The target is an HTH gntR-type domain-containing protein from Actinomycetota.

Target sequence: MVRLDVVSVIDAVTADLRARVLSGDLPPGQALVETDVAGRYDVARPTAKAAIENLVRERLLERSAHKTARVMRLTPEDARDIYRSRAVIEAEALRVLARTRVVPPAARAANAEIAALTDASPRDAVDPDMRFHASLVDAIGSERTTRMYRSLVSEVVLCMSQVQGASLLPTEVIVAEHERLLELIEAGEGDAAAALLGEHIGRARERLVERLGGEPGPEASAPSSVLRASGGGEDTAGA

Starting nanobody sequence: QVQLVESGGGLVQPGRSLRLSCAASGYTGSIYLAAWYRQAPGKQRELVASIELLDVKGYADSVKGRFTISRDNGKNTVYLQMNSLKPEDTAVYYCNVLGSDYWGQGTQVTVSS

Co-folded model of the target and the binder:
Amino acid sequence: MVRLDVVSVIDAVTADLRARVLSGDLPPGQALVETDVAGRYDVARPTAKAAIENLVRERLLERSAHKTARVMRLTPEDARDIYRSRAVIEAEALRVLARTRVVPPAARAANAEIAALTDASPRDAVDPDMRFHASLVDAIGSERTTRMYRSLVSEVVLCMSQVQGASLLPTEVIVAEHERLLELIEAGEGDAAAALLGEHIGRARERLVERLGGEPGPEASAPSSVLRASGGGEDTAGA
Amino acid sequence: QVQLVESGGGLVQPGRSLRLSCAASGYTGSIYLAAWYRQAPGKQRELVASIELLDVKGYADSVKGRFTISRDNGKNTVYLQMNSLKPEDTAVYYCNVLGSDYWGQGTQVTVSS
Repeated sequence: MVRLDVVSVIDAVTADLRARVLSGDLPPGQALVETDVAGRYDVARPTAKAAIENLVRERLLERSAHKTARVMRLTPEDARDIYRSRAVIEAEALRVLARTRVVPPAARAANAEIAALTDASPRDAVDPDMRFHASLVDAIGSERTTRMYRSLVSEVVLCMSQVQGASLLPTEVIVAEHERLLELIEAGEGDAAAALLGEHIGRARERLVERLGGEPGPEASAPSSVLRASGGGEDTAGA
Repeated sequence: QVQLVESGGGLVQPGRSLRLSCAASGYTGSIYLAAWYRQAPGKQRELVASIELLDVKGYADSVKGRFTISRDNGKNTVYLQMNSLKPEDTAVYYCNVLGSDYWGQGTQVTVSS
């Protein structure tokens, strides 16, 4: 094992464990035992404990009283809560950006990356999709909002690692709805952008709920208003 | 079997630029954590730059503003753009993907007049 020589060894171990949880290398329910972690990274046990506690605080691990920390297993109710919180923050970001009509270049770049995916695993779209949304939140210039939102994104990625295939919306739908959001921002249509975001997120949320074994709401079958209006949608009520 | 191959090193004069590449073969899926480390003779290996999901980037203080990490998931490749190089940047540079499990052989960067 290569020894990390950083200002905070705890932070390095935390980042590596986070990546393993989010990638699925450490699956839901997997125990993280302090002595095993310390041995794996060749660090002192208090260092391993601190890294595990960081992930518990980030809600990527869960611990019952007096129990070993385990990779969190998300429920359909967790998914709804996570996605509701996303929608609140993201909708406000869209309204703020629409007041200045400025679309961040990072959002366009992320959407272009999604559009370029061909025959890709559904998981390949997760990162650029979340970068699109995060770039909009980041662009409002609120450090605390950015920090809060990044925590939610980790939980979204965790949800996606726990479902087959990860893609909740077809790539074509994602690209088209993202482009429409950007058009509405440029037009200064903040409330319309927020409404479209609500449809976008609501459809994804209820499909995720279903894939986690829950009973989806009617949003799961709703057609895309963007692709239906253009006449090119794959969205049908039977989806 | 995952293999990492670093390239792009060389001998350059101070103030010049180099772009390092790290190609990951045998690795499939998204790069959830990638990093560049460097090790000068007689010194411990140190983290230079890291990139997590969402392009969340971290840099050592000694390279902030001069170095930029990036990735291309479609090519399973991680990059380090090194501008305004200084003699103290002389080291073997290593890339690492998904924590400490996978390391390459490294690429030498030498900055001298």

All structures and binding outcomes here are computed rather than measured.

## Step 1: Gly29→Phe and Leu98→Pro

In the starting binder, Gly29 in CDR1 grazes the target's Asp124, and Leu98 in CDR3 grazes its Asp16. The double mutation ranks far worse, so the starting design remains the incumbent. The model cannot place the variant reliably. A bulky ring replacing glycine or a proline restricting the backbone could each distort a loop, but this step cannot separate them.

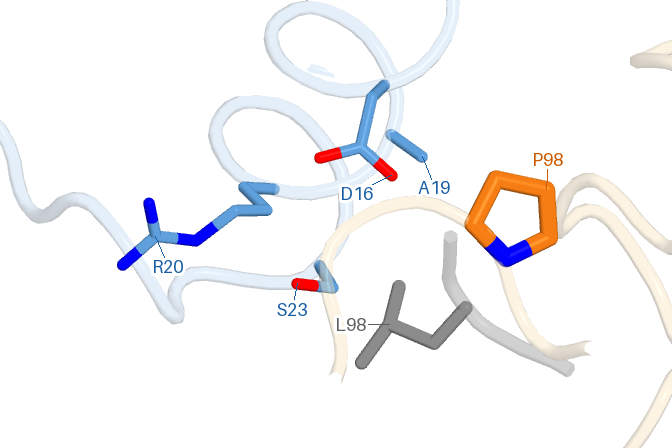
Leu98→Pro, with the old side chain in gray, the new one in orange, and target Asp16, Ala19, Arg20 and Ser23 in blue. In every panel, a dashed line is a polar contact in that particular model; only those that persist from model to model count as bonds in the text.

## Step 2: Ser100→Gly

The binder's Ser100, in CDR3, makes only glancing contact with target Asp16 and Arg20. Glycine is predicted to boost binding and is carried forward. It still brushes Asp16, while framework Asn73 gains a hydrogen bond to target Asp127. The local contacts explain little, though glycine may allow an easier turn in the loop.

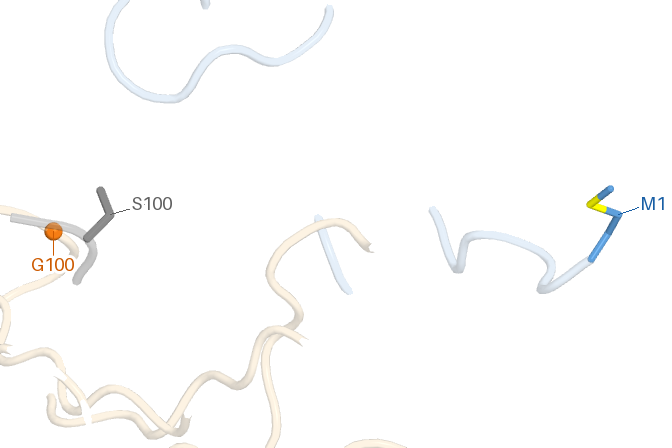
Ser100→Gly, shown with target Met1.

## Step 3: Glu52→Ile and Asp101→Tyr

Glu52 in CDR2 rests against target Ala15 and forms a salt bridge with Arg18. Asp101 in CDR3 pairs with target Arg20, close to the like-charged Asp25. Replacing both is predicted to diminish binding sharply, and the incumbent stays. No dependable binding geometry emerges, plausibly because the target's arginines lose their acidic partners. Neither mutation can be blamed individually.

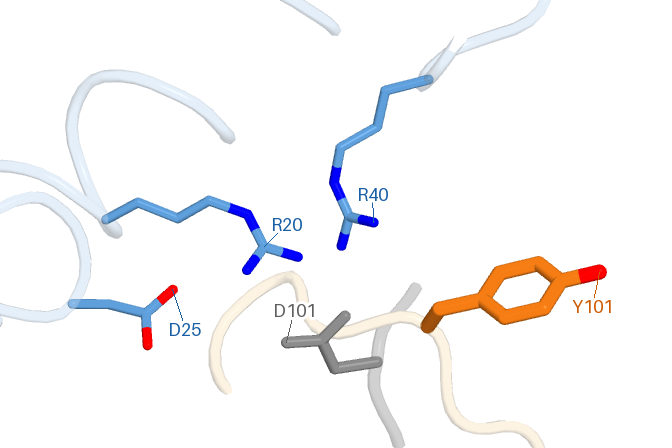
Asp101→Tyr, with the variant laid onto the earlier design's pose, near target Arg20, Asp25 and Arg40.

## Step 4: Gly99→Pro

The backbone of CDR3 Gly99 hydrogen-bonds to target Asp16 and Arg20. With proline, the design ranks far better and becomes the incumbent.

Pro99 lies against target Ser23, and the binder shifts. Its Ser30 now bonds to the backbone of target Asp124 and touches Asp127, and framework Leu47 meets target Ala12. Binder Leu54 and Asn73 lose their hydrogen bonds to Asp127, but framework Arg71 escapes the like charge of target Arg131. Proline probably stiffens CDR3 in a shape that suits this new seating.

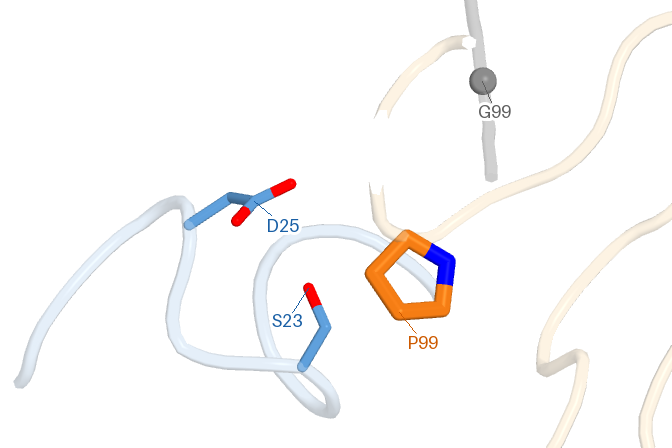
Gly99→Pro, with the old binder laid onto the new pose, beside target Ser23 and Asp25.

## Step 5: Tyr32→Pro

Tyr32 in CDR1 covers a mostly nonpolar target patch of Ala19, Leu22, Ser23 and Val157. The proline variant is much less likely to bind, by the model, and is dropped. It yields no trustworthy complex to inspect. Proline presumably cannot cover the patch as an aromatic ring does, and it may also bend CDR1.

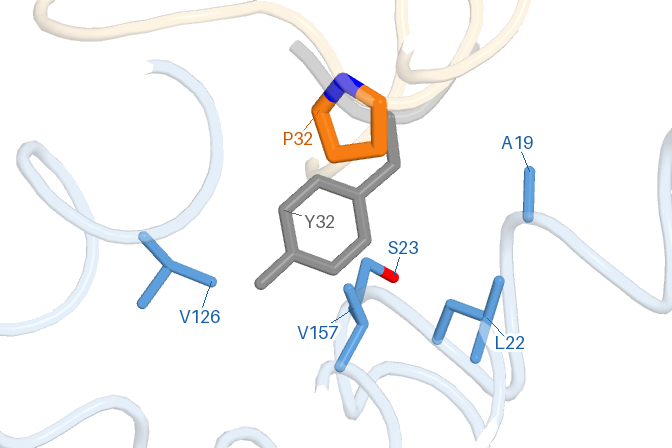
Tyr32→Pro among target Ala19, Leu22, Ser23, Val126 and Val157.

## Step 6: Thr28→Arg and Leu98→Val

Thr28 in CDR1 just reaches target Asp124, while CDR3 Leu98 now sits against target Ala19 and Arg20. This variant is predicted to bind better, and both mutations are kept.

Arg28 hydrogen-bonds to the backbone of target Asp119, and Val98 retains leucine's partners. The backbone of binder Gly100 gains bonds to target Arg20 and Asp25. Meanwhile, binder Asp101 loses its salt bridge to Arg20, and binder Leu33 leaves target Asp16. The benefit could come from arginine's reach, a closer CDR3 fit around the smaller valine, or both.

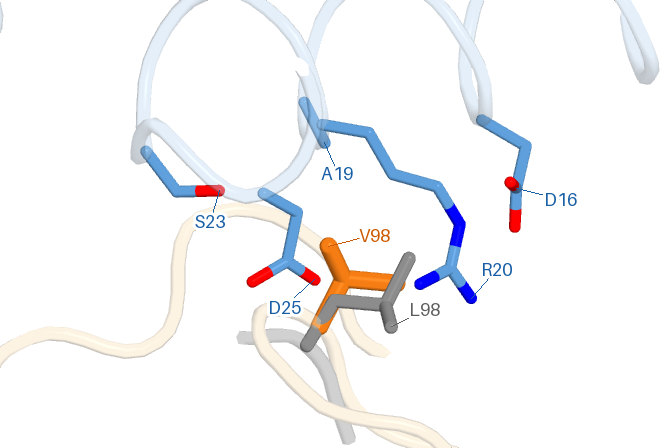
Leu98→Val beside target Asp16, Ala19, Arg20, Ser23 and Asp25.

## Step 7: Tyr32→Phe

This mutation removes the hydroxyl from binder Tyr32, which contacts target Ala19, Leu22 and Ser23. The ranking is essentially unchanged, so tyrosine stays. Phe32 keeps those partners and adds target Arg123, Val126 and Val157. The ring therefore seems to matter more than the hydroxyl, and the extra contacts bring no evident advantage.

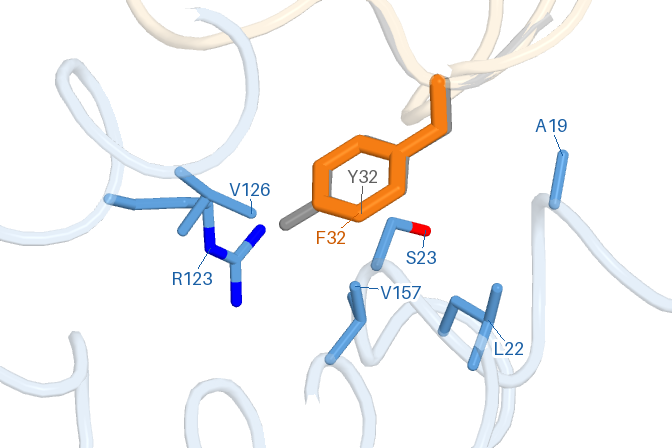
Tyr32→Phe among target Ala19, Leu22, Ser23, Arg123, Val126 and Val157.

## Step 8: Val98→Pro

The binder's Val98 nestles against target Ala19 and Arg20. Proline here is predicted to diminish binding greatly, and the incumbent holds. Pro98 contacts target Asp16 instead, and binder Gly100 loses its bonds to target Arg20 and Asp25. New salt bridges from binder Asp101 to target Arg20 and Arg40 do not compensate. Proline's constrained backbone likely pulls CDR3 out of alignment.

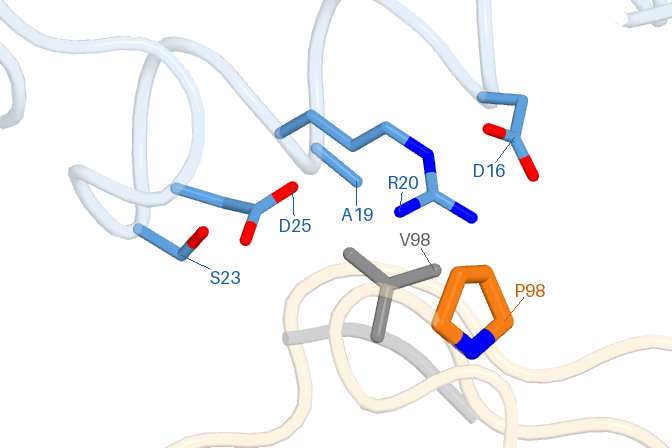
Val98→Pro near target Asp16, Ala19, Arg20, Ser23 and Asp25.

## Step 9: Pro99→Gly

Binder Pro99, which leans on target Ser23, returns to its starting identity. The reversion ranks far worse, and proline is retained. Gly99 only skims target Asp25, binder Gly100 loses its bond to target Arg20, and framework Leu47 parts from target Ala12. This supports the idea that proline's rigidity helps seat the binder.

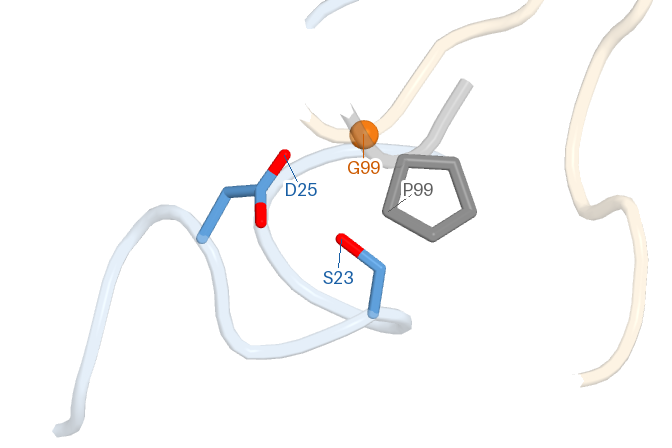
Pro99→Gly beside target Ser23 and Asp25.

## Step 10: Tyr59→His

Tyr59 in CDR2 lies at the edge of the interface, in faint contact with target Ser8. Predicted binding stays about level, and the incumbent is unchanged. His59 touches Ser8 just as lightly, which suggests that neither side chain contributes much.

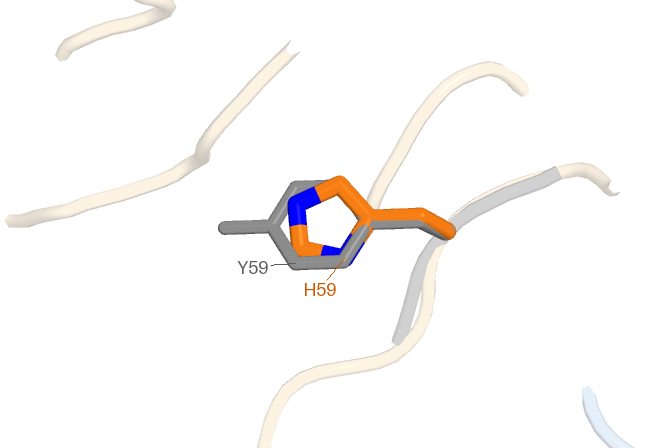
Tyr59→His, with no target residue close enough to be drawn.

## Step 11: Leu53→Ile

In CDR2, Leu53 fits against target Asp127 and Val157. Its isomer ranks about the same and is not adopted. Ile53 keeps both partners, as befits a similar hydrophobic side chain. Elsewhere, binder Gly29 and Ser30 lose hydrogen bonds to target Arg123, Asp124 and Asp127. New ones link binder Ser30, Leu54 and Asn73 to target Asp124, Asp127 and Glu113, respectively. These exchanges appear to cancel.

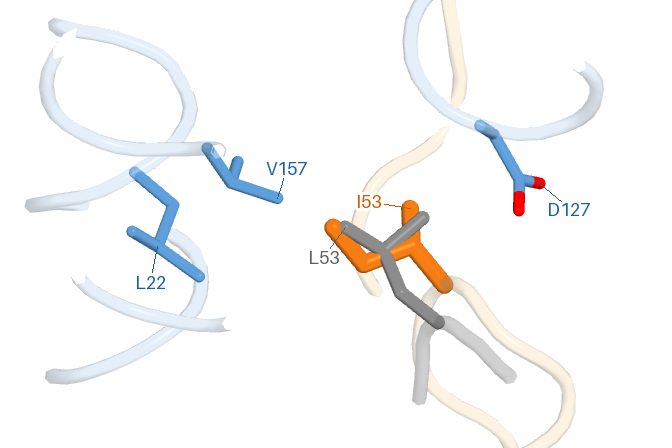
Leu53→Ile with target Leu22, Asp127 and Val157.

## Step 12: Pro99→Tyr

A large aromatic residue replaces binder Pro99 at its contact with target Ser23. The variant is predicted to bind much worse and is set aside. Tyr99 touches target Arg20 and Ser23 and bonds to Arg20 through its backbone. However, binder Val98 leaves target Ala19, and binder Gly100 loses its bonds to target Arg20 and Asp25. Added bulk apparently cannot replace proline's control of loop shape.

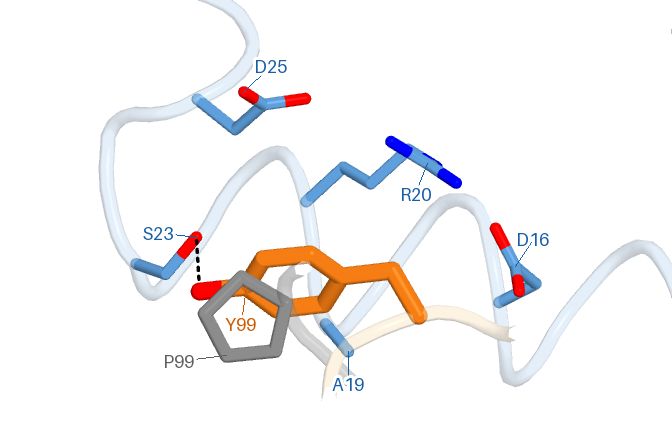
Pro99→Tyr, with the old binder laid onto the new pose, near target Asp16, Ala19, Arg20, Ser23 and Asp25.

## Step 13: Arg28→Thr and Val98→Gly

Binder Arg28 bonds to the backbone of target Asp119, and binder Val98 contacts target Ala19 and Arg20. By the model, the double mutant is far less likely to bind, so neither mutation is kept.

Neither new residue holds a steady contact. The binder shifts, and its Gly29 and Ser30 lose their bonds to target Arg123, Asp124 and Asp127, although CDR2 gains contacts with target Leu22 and Asp127. Losing a foothold in both CDR1 and CDR3 may explain the drop, but each mutation's share is unknown.

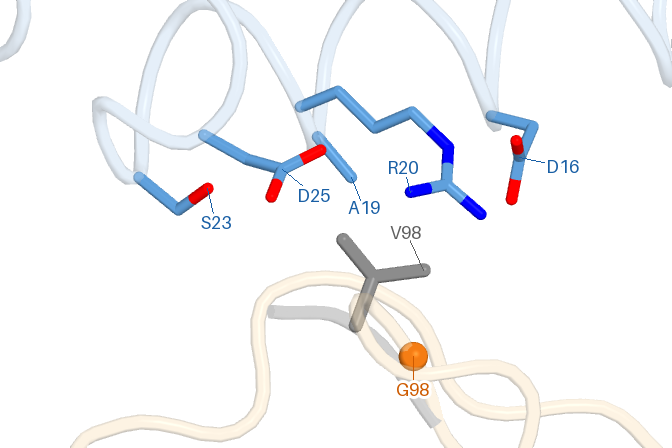
Val98→Gly near target Asp16, Ala19, Arg20, Ser23 and Asp25.

## Step 14: Pro99→Ser

A small polar residue replaces binder Pro99 against target Ser23. This ranks far worse, leaving the incumbent in place. Ser99 merely brushes target Ser23 and Asp25. Binder Gly100 again loses its bond to target Arg20, while binder Asp101 regains its salt bridge there. Since glycine, tyrosine and serine all fall short, proline's ring constraint is a likelier explanation than size.

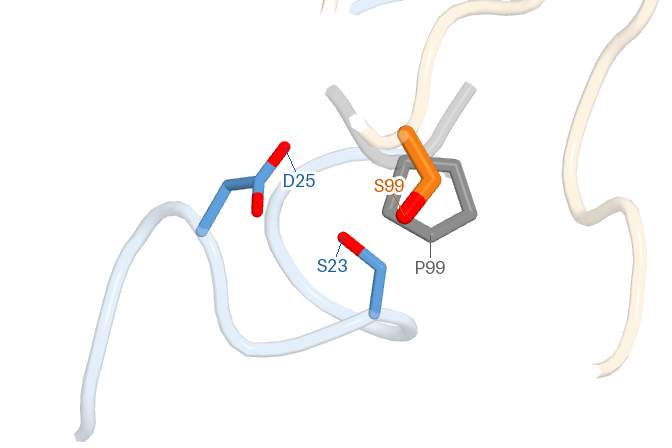
Pro99→Ser beside target Ser23 and Asp25.

## Step 15: Tyr32→Glu

An acid replaces the binder ring that covers target Ala19, Leu22 and Ser23. The mutation is predicted to diminish binding severely and is discarded. The model finds no convincing placement. Burying a charge against this largely nonpolar patch is probably costly, on top of losing the aromatic surface.

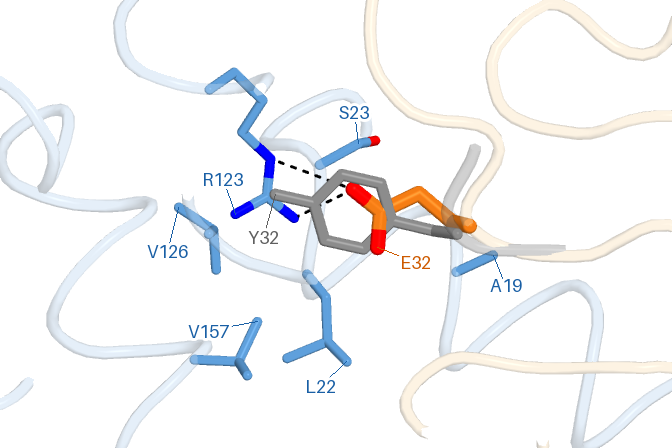
Tyr32→Glu among target Ala19, Leu22, Ser23, Arg123, Val126 and Val157.

## Step 16: Tyr32→Phe and Val98→Tyr

Binder Tyr32 and Val98 share target Ala19, with the former also touching Leu22 and Ser23 and the latter Arg20. Together the mutations rank far worse, and the incumbent stands.

Phe32 makes its step 7 contacts except for Ala19. Tyr98 keeps valine's partners and hydrogen-bonds to target Asp16 and Arg40, but binder Gly100 loses its bond to Arg20. Because Phe32 alone is neutral, Tyr98 is the likely cause, perhaps by crowding the loop.

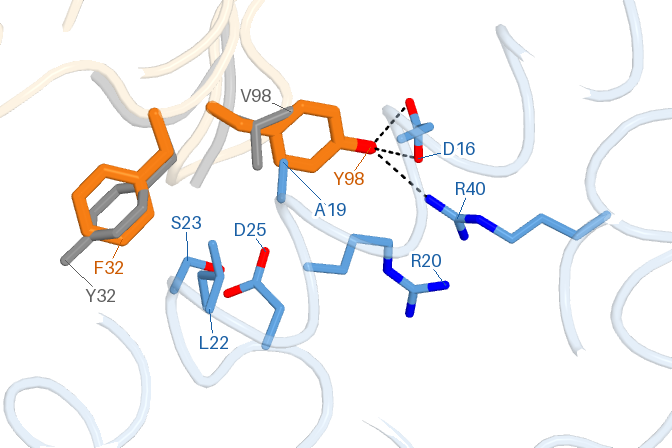
Tyr32→Phe and Val98→Tyr with target Asp16, Ala19, Arg20, Leu22, Ser23, Asp25 and Arg40.

## What the predictions favor

The best design comes from step 6 and carries Thr28→Arg, Leu98→Val, Gly99→Pro and Ser100→Gly. It ranks far better than the start, and its interface is modelled with confidence.

Final sequence: QVQLVESGGGLVQPGRSLRLSCAASGYRGSIYLAAWYRQAPGKQRELVASIELLDVKGYADSVKGRFTISRDNGKNTVYLQMNSLKPEDTAVYYCNVVPGDYWGQGTQVTVSS

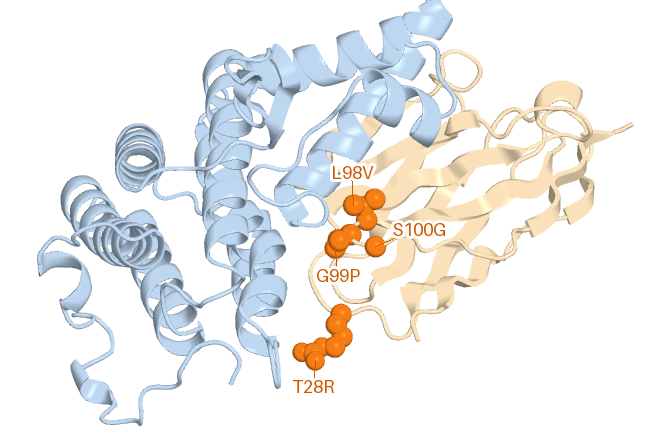
The final complex, with the target in pale blue, the binder in pale orange, and side chains that differ from the start as orange spheres.

The predictions favor a compact, well-shaped CDR3 against target Ala19, Arg20, Ser23 and Asp25. That means a modest aliphatic residue at binder position 98, proline at 99, and glycine at 100, whose backbone supplies hydrogen bonds. In CDR1, they favor tyrosine or phenylalanine at 32, over the patch around target Leu22. Binder Arg28, Gly29 and Ser30 add hydrogen bonds along the target's Asp119 to Asp127 stretch, though arginine's own benefit is never isolated.

In CDR2, position 53 accepts leucine or isoleucine, and peripheral position 59 tolerates histidine. Binder Leu54 lies against target Met130, Arg131, Ala134, Arg150 and Val153, while binder Glu52 and Arg71 pair with target Arg18 and Asp127, respectively. These contacts look worth preserving, although none is tested alone.

The predictions argue against proline or glutamate at 32, proline and probably tyrosine or glycine at 98, and replacing Pro99. Removing the acids at 52 and 101 together is also disfavored. Extra side-chain hydrogen bonds and salt bridges are not predicted to make up for a disturbed CDR3 fit.